# A helical minibinder against FlgN

A histidine set among leucines and isoleucines marked one end of the site on the target, the flagellar protein FlgN from Verrucomicrobiota. From there a largely hydrophobic surface, edged with charged side chains, ran along the target's helices to a loop at the other end. The 67-residue starting binder laid one long helix against it.

Target sequence: MTPTEALRHHQNLCDELHQLALEENRFLKQNQRVPDAPLLEKKRALLARLDESLSAIKAGNAAASSGSPARPDPDRSEIIEKSRAKLLQILHLDRENEQLLLRYSLGARPARPVQNASAPVSPAATAPGHLQRLYDRHR

Starting binder: VKPKKKRSKKEEEEEREEEEKLFRAYMKIYKKSRKIIQQFIIVYSFYVQSSRKSRRSEESEEEEERD

Structure prediction before any mutation:
């Protein structure tokens, strides 16, 4: 595999990972629970492929630094810059997905610790923000 | 919205246990994903800097020596 082929392969893996992170984000927002096992296995396999390609790309970069670096190849530089930008997007999306997952796991039981305060006042007063969301859903 | 048919307590417990297992696995995978992505960002950022402008410091050589 040539260095440019390794970069294109990595770019394809990044596109797949981005699509997977978007699927995770959609699932978390729609279902408010952990995504299922097939999606996990797909992500695990994809990350293993990414980790493997990291070694090839590091070896190619080390050889370029110590050997006789060719003049800058604009196609190679473009792939690297686009891949880096994509990876930053994926990093932010994975952080959001992790935070959503934590929120749903930790808060699944109680939206608020409850105060059973609902008993002494009208039930509407205890969850105005949640009612607003439910209201949108039913209208 | 009406709830679905009630499930037995045993079925609810099994669903909860499965969700907890998936949750733990996803937390592990997000940590691993972040680690791998950050390594690529470092490698690519070093390459982009070397391509775009003259080398500014001796630190690029130290990074190479680390691994």
């Amino acid at each position: 595999m040539t260095p440019t082929e390794a970069l294109r392969h990595h770019q394809n893996l990044c596109d797949e990972l981005h699509q997977l992170a978007l699927e995770e984000n959609r699932f978390l927002k729609q279902n408010q629970r952990v995504p299922d096992a097939p999606l996990l296995e797909k992500k695990r396999a994809l990350l293993a492929r990414l980790d493997e390609s990291l070694s090839a790309i590091k070896a190619g970069n080390a050889a370029a630094s110590s050997g006789s670096p060719a003049r800058p190849d604009p196609d190679r530089s473009e792939i690297i810059e686009k891949s880096r930008a994509k990876l930053l997007q994926i990093l932010h999306l994975d952080r959001e997905n992790e935070q959503l997952l934590l929120r749903y796991s930790l808060g699944a039981r109680p939206a608020r610790p409850v105060q059973n305060a609902s008993a002494p006042v009208s039930p509407a007063a205890t969850a105005p923000g949640h009612l607003q969301r439910l209201y949108d859903r039913h209208r | 919205v009406k709830p679905k048919k009630k499930r037995s307590k045993k079925e609810e417990e099994e669903e909860r246990e499965e969700e907890e297992k998936l949750f733990r696995a996803y937390m592990k995978i997000y940590k691993k994903s972040r680690k791998i992505i950050q390594q690529f960002i470092i490698v690519y950022s070093f390459y982009v800097q070397s391509s775009r402008k003259s080398r500014r410091s001796e630190e690029s050589e130290e990074e190479e020596e680390r691994d």

The structures and every effect on binding were computed from predictions of the interface, not measured. Each variant was built on the best design so far, the incumbent, and compared with it.

1. Consider A25P+I36L, which was predicted to worsen binding. Binder P25 still touched target L40, and L36 added target L50 to its contacts with L47 and D51. However, binder Y26 lost its hydrogen bond to the backbone of target D36, so the proline may have distorted the helix next to it.

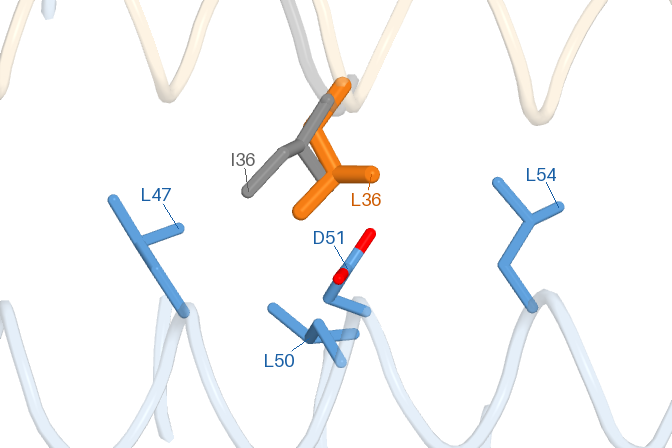
I36L with target L47, L50, D51 and L54, showing the old side chain in gray, the new in orange and target residues in blue. In every panel, a dashed line is a polar contact in that particular model; the text counts only contacts that most of the models share.

2. The Y26R+S33K variant was classed as reducing predicted affinity. Binder R26 traded the tyrosine's hydrogen bonds to the target backbone at D36 and L40 for one at P35, and binder L22 lost contact. K33 turned a hydrogen bond to target D94 into a salt bridge but came close to target K43, whose like charge may have offset that gain.

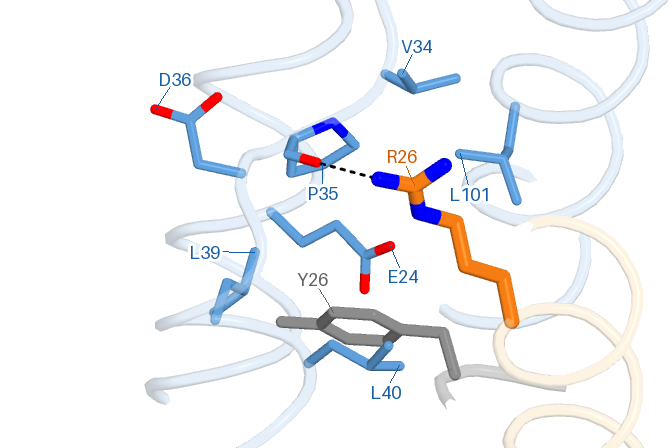
Y26R with target V34, P35, D36, L40 and L101.

3. In the modelled complex, I41K+S51L bound about as favorably as the incumbent and was not kept. Binder I41 had rested against target L87 and L88, whereas lysine only grazed L88. Binder L51 reached P72 in a target loop. Either both changes mattered little or they cancelled.

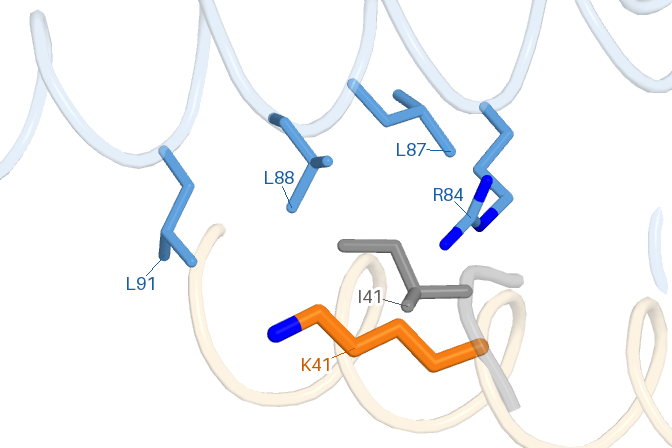
I41K with target R84, L87, L88 and L91.

4. The computed verdict on K31T+S51D was improved binding, and it became the incumbent. Binder position 31 made no lasting contact before or after. S51 had only brushed target S77, but the aspartate formed a salt bridge with target R76. That pairing was the likelier source of the gain, although neither substitution was tried alone.

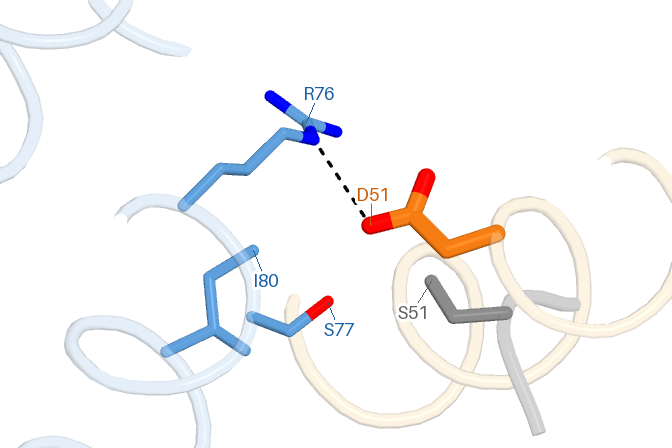
S51D with target R76, S77 and I80.

5. With R55K+E58Y, the predicted complex stayed about as strong, and the incumbent stood. Binder R55 had only skimmed target P72, E58 had no stable partner, and neither replacement engaged the target.

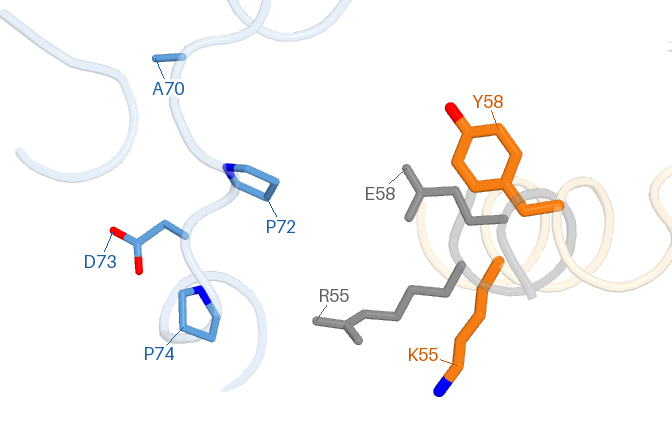
R55K+E58Y with target A70, P72, D73 and P74.

6. Note that I42Y+Y44F weakened predicted affinity. Binder position 42 stayed out of contact. F44 kept the tyrosine's packing in the pocket formed by target L7, H10, I57, I80, S83, R84 and L87, but without a hydroxyl it lost the hydrogen bond to H10. Binder S45 also lost its bond to target R84. These polar losses probably explained the decline.

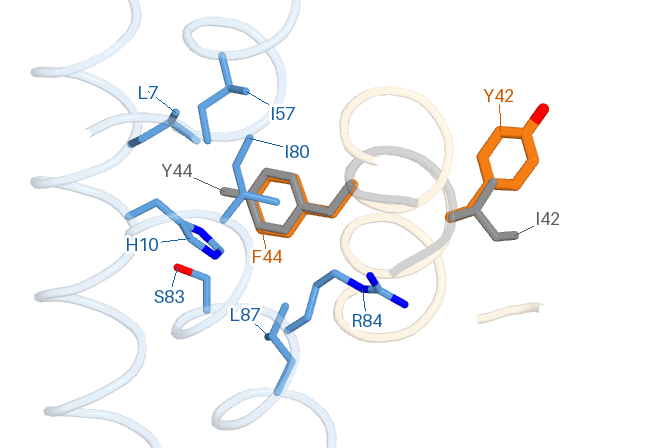
I42Y+Y44F with target L7, H10, I57, I80, R84 and L87.

7. Consider I37V+S45V, which made modelled binding far worse. Binder I37 had nestled among target L17, L87, I90 and L91, and the shorter valine no longer reached L17 or I90. V45 gave up the serine's hydrogen bond to target R84. Both losses may have counted, as may valine's low helix propensity.

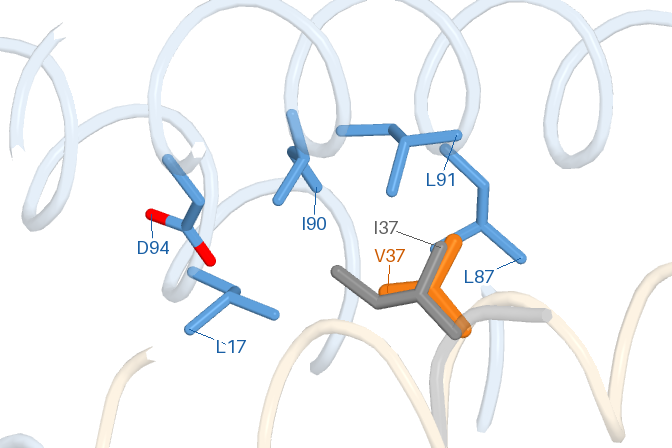
I37V with target L17, L87, I90 and L91.

8. The Y26L+Y44D variant was classed as sharply reducing predicted affinity. Binder L26 lost the hydrogen bonds to the target backbone and the contacts with target V34 and L39. D44 retained only target I80 and R84. Putting a short, charged side chain at that mostly hydrophobic pocket was probably costly.

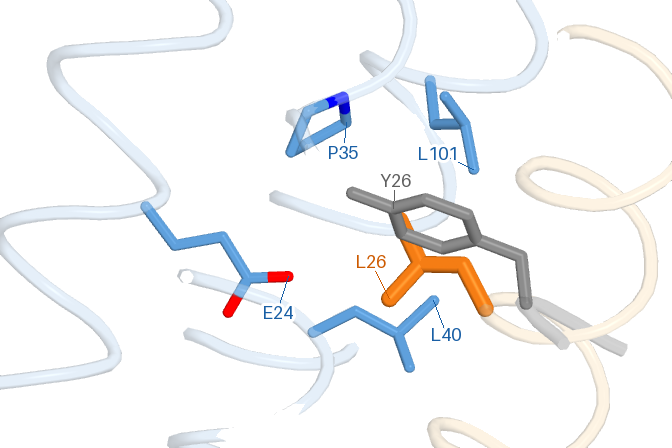
Y26L with target E24, P35, L40 and L101, the old binder overlaid on the new pose.

9. In the modelled complex, Y26F+Y44A bound less favorably than the incumbent. Binder F26 preserved most of the tyrosine's packing but none of its hydrogen bonds, and A44 touched only target R84. The milder decline than with Y26L+Y44D could have reflected the ring at 26, the lack of charge at 44, or both.

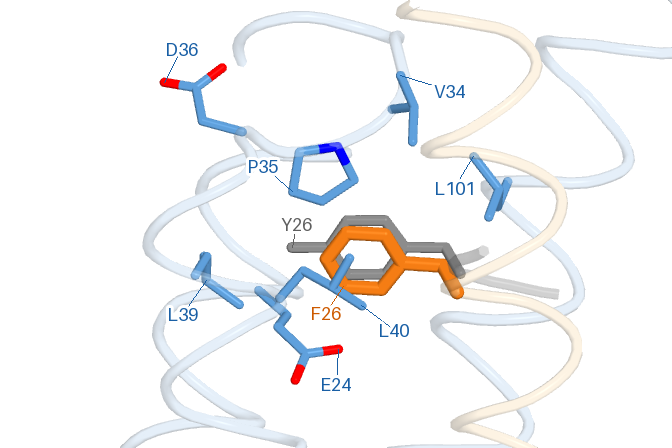
Y26F with target V34, P35, D36, L39 and L40.

10. The computed verdict on I29P+Q38F was greatly reduced binding. Binder I29 had lain against target L40, K43, R44 and L47, and Q38 against target L91. The variant could not be placed reliably, so there were no new contacts to read. A proline breaking the helix within the interface was a plausible cause.

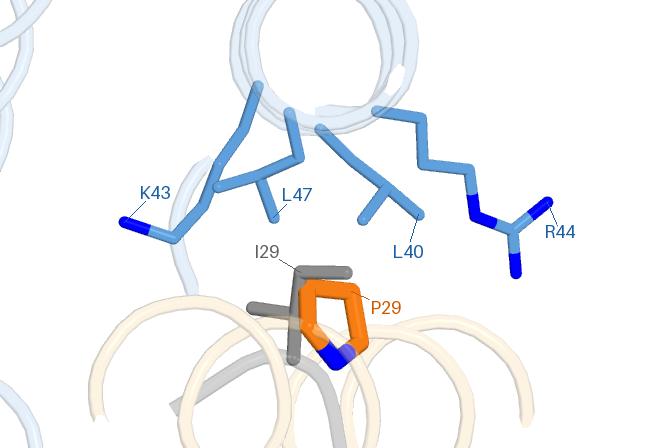
I29P with target L40, K43, R44 and L47.

11. Owing to R34I+F40K, the predicted complex weakened. Binder I34 met target L91, D94 and R95 but forfeited the salt bridge to target E98. K40 hydrogen-bonded to target H10 and the backbone of target L50, yet it brought a charge among the leucines that had surrounded the phenyl ring. The new bonds may not have paid for burying it.

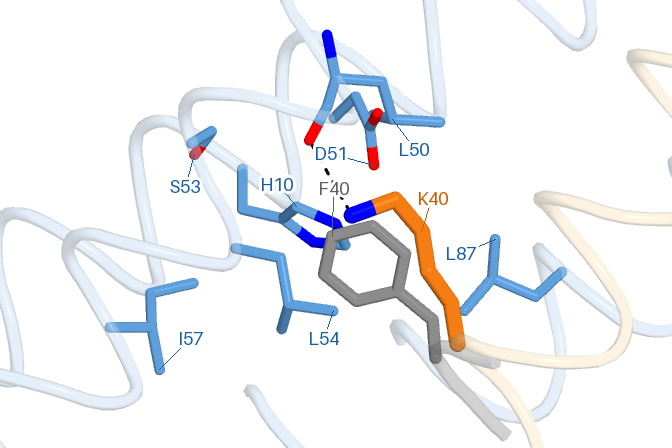
F40K with target H10, L50, L54 and L87.

12. Note that F40L+S45Q lowered predicted affinity. Binder Q45 preserved the hydrogen bond to target R84, while the leucine kept target H10, L54 and L87 but fell short of L50. Together with the lysine variant, this suggested that the aromatic ring filled the space better.

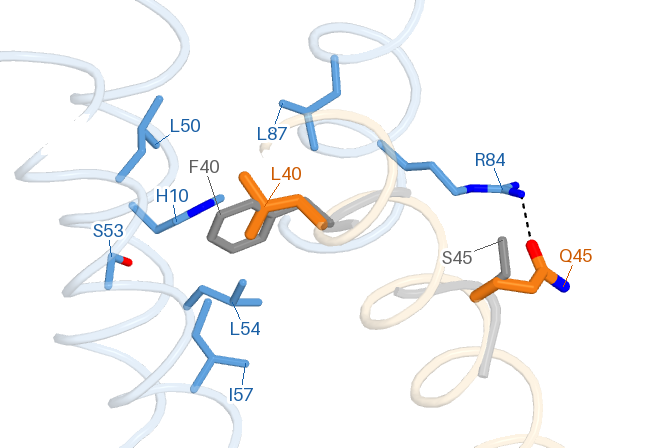
F40L+S45Q with target H10, L50, L54, R84 and L87.

13. Consider Y44M+Y47R, which was predicted to worsen binding severely. Binder M44 touched only target H10 and I80, with no hydrogen bond. R47 kept the tyrosine's contacts and gained a hydrogen bond to target N61, but sat near target R76. An underfilled pocket and charge repulsion could both have contributed.

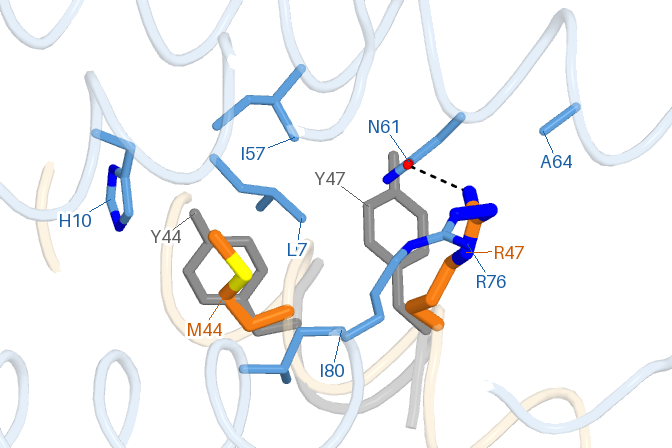
Y44M+Y47R with target H10, N61, R76 and I80.

14. The R34M+I36Y variant was classed as lowering computed affinity. Like isoleucine earlier, binder M34 touched target L91, D94 and R95 but could not pair with E98. Y36 kept target L47 and D51 while losing L50. The repeated loss of the salt bridge pointed to a role for the arginine, though no variant isolated it.

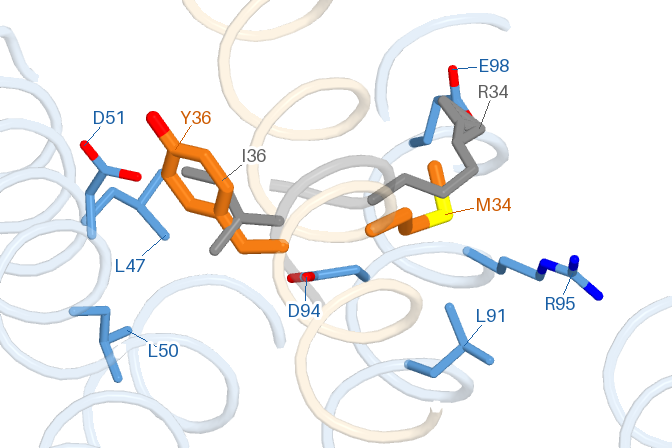
R34M+I36Y with target L47, L50, D51, L91 and E98.

15. In the modelled complex, D51P+E58Q bound less favorably than the incumbent. Proline removed the binder's salt bridge to target R76 and may also have disturbed the helix. Binder position 58 again made no lasting contact, which supported the inference that the aspartate at 51 was useful.

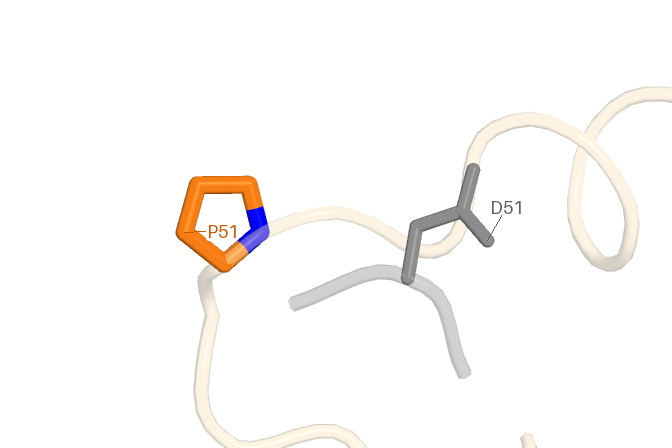
D51P with the old binder overlaid on the new pose and no target residue near enough to draw.

16. The computed verdict on E19Y+Y26W was improved binding, and it became the incumbent. Binder E19 had hardly reached target R33 and V34. Y19 packed against both and against target S105, hydrogen-bonding to S105 and the V34 backbone. W26 gained target E24 and K43, lost L101, and bonded to the target backbone at P35 in place of D36 and L40. Either ring, or both, may have helped by covering more of this end of the site.

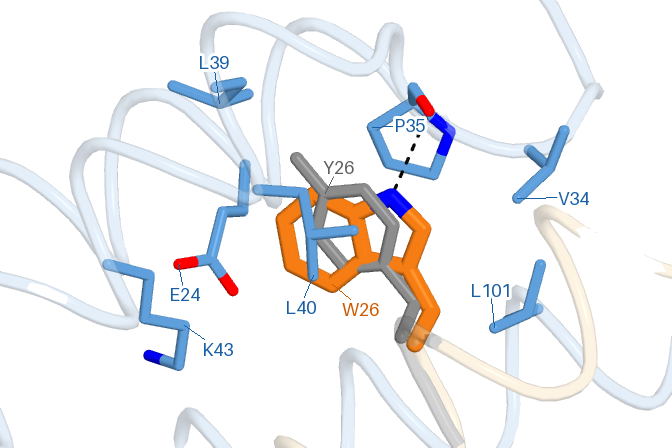
Y26W with target E24, V34, P35, L39, L40 and K43.

17. With E20R+V48L, the predicted complex held about as before, and the variant was not kept. Binder position 20 stayed out of contact, while L48 settled against target I80 and E81, which valine had only grazed. Binder Y19 lost target S105 and F23 lost target L102, perhaps offsetting that gain.

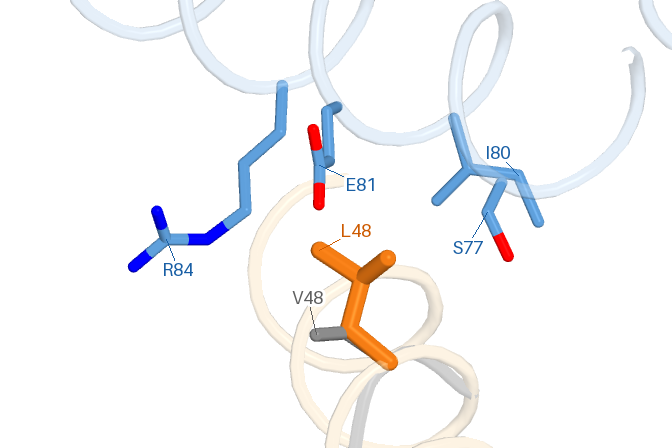
V48L with target S77, I80, E81 and R84.

The best design overall was variant 16, carrying E19Y+Y26W+K31T+S51D. It was predicted to bind better than the start, and its interface was modelled with confidence.

Final binder: VKPKKKRSKKEEEEEREEYEKLFRAWMKIYTKSRKIIQQFIIVYSFYVQSDRKSRRSEESEEEEERD

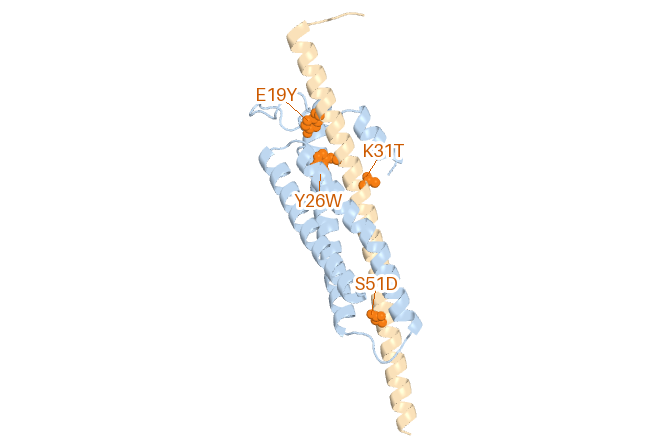
The final complex, with the target in pale blue, the binder in pale orange and the side chains of E19Y+Y26W+K31T+S51D as orange spheres.

The predictions favored an unbroken helix with large hydrophobic side chains along one face and polar groups matched to nearby target partners. Because substitutions came in pairs, each position's preference remained an inference. In the core, the binder did best with isoleucine at 37 reaching target L17 and I90, phenylalanine at 40 among the target's leucines, and tyrosine at 44 filling its pocket and bonding to target H10. Near the target's V34 and P35, the favored residues were aromatics able to donate a hydrogen bond, namely binder Y19 and W26. Binder R34 and D51 supplied opposite charges to target E98 and R76, while S33 and S45 hydrogen-bonded to target D94 and R84. Binder F23 and Y30 also made broad contacts but were never varied.

The predictions argued against prolines in the helix, smaller side chains at 26, 37, 40 or 44, charges at 40 or 44, and positive groups beside target K43 or R76. Changes at binder positions 20, 55 and 58, outside the main interface, brought no evident benefit.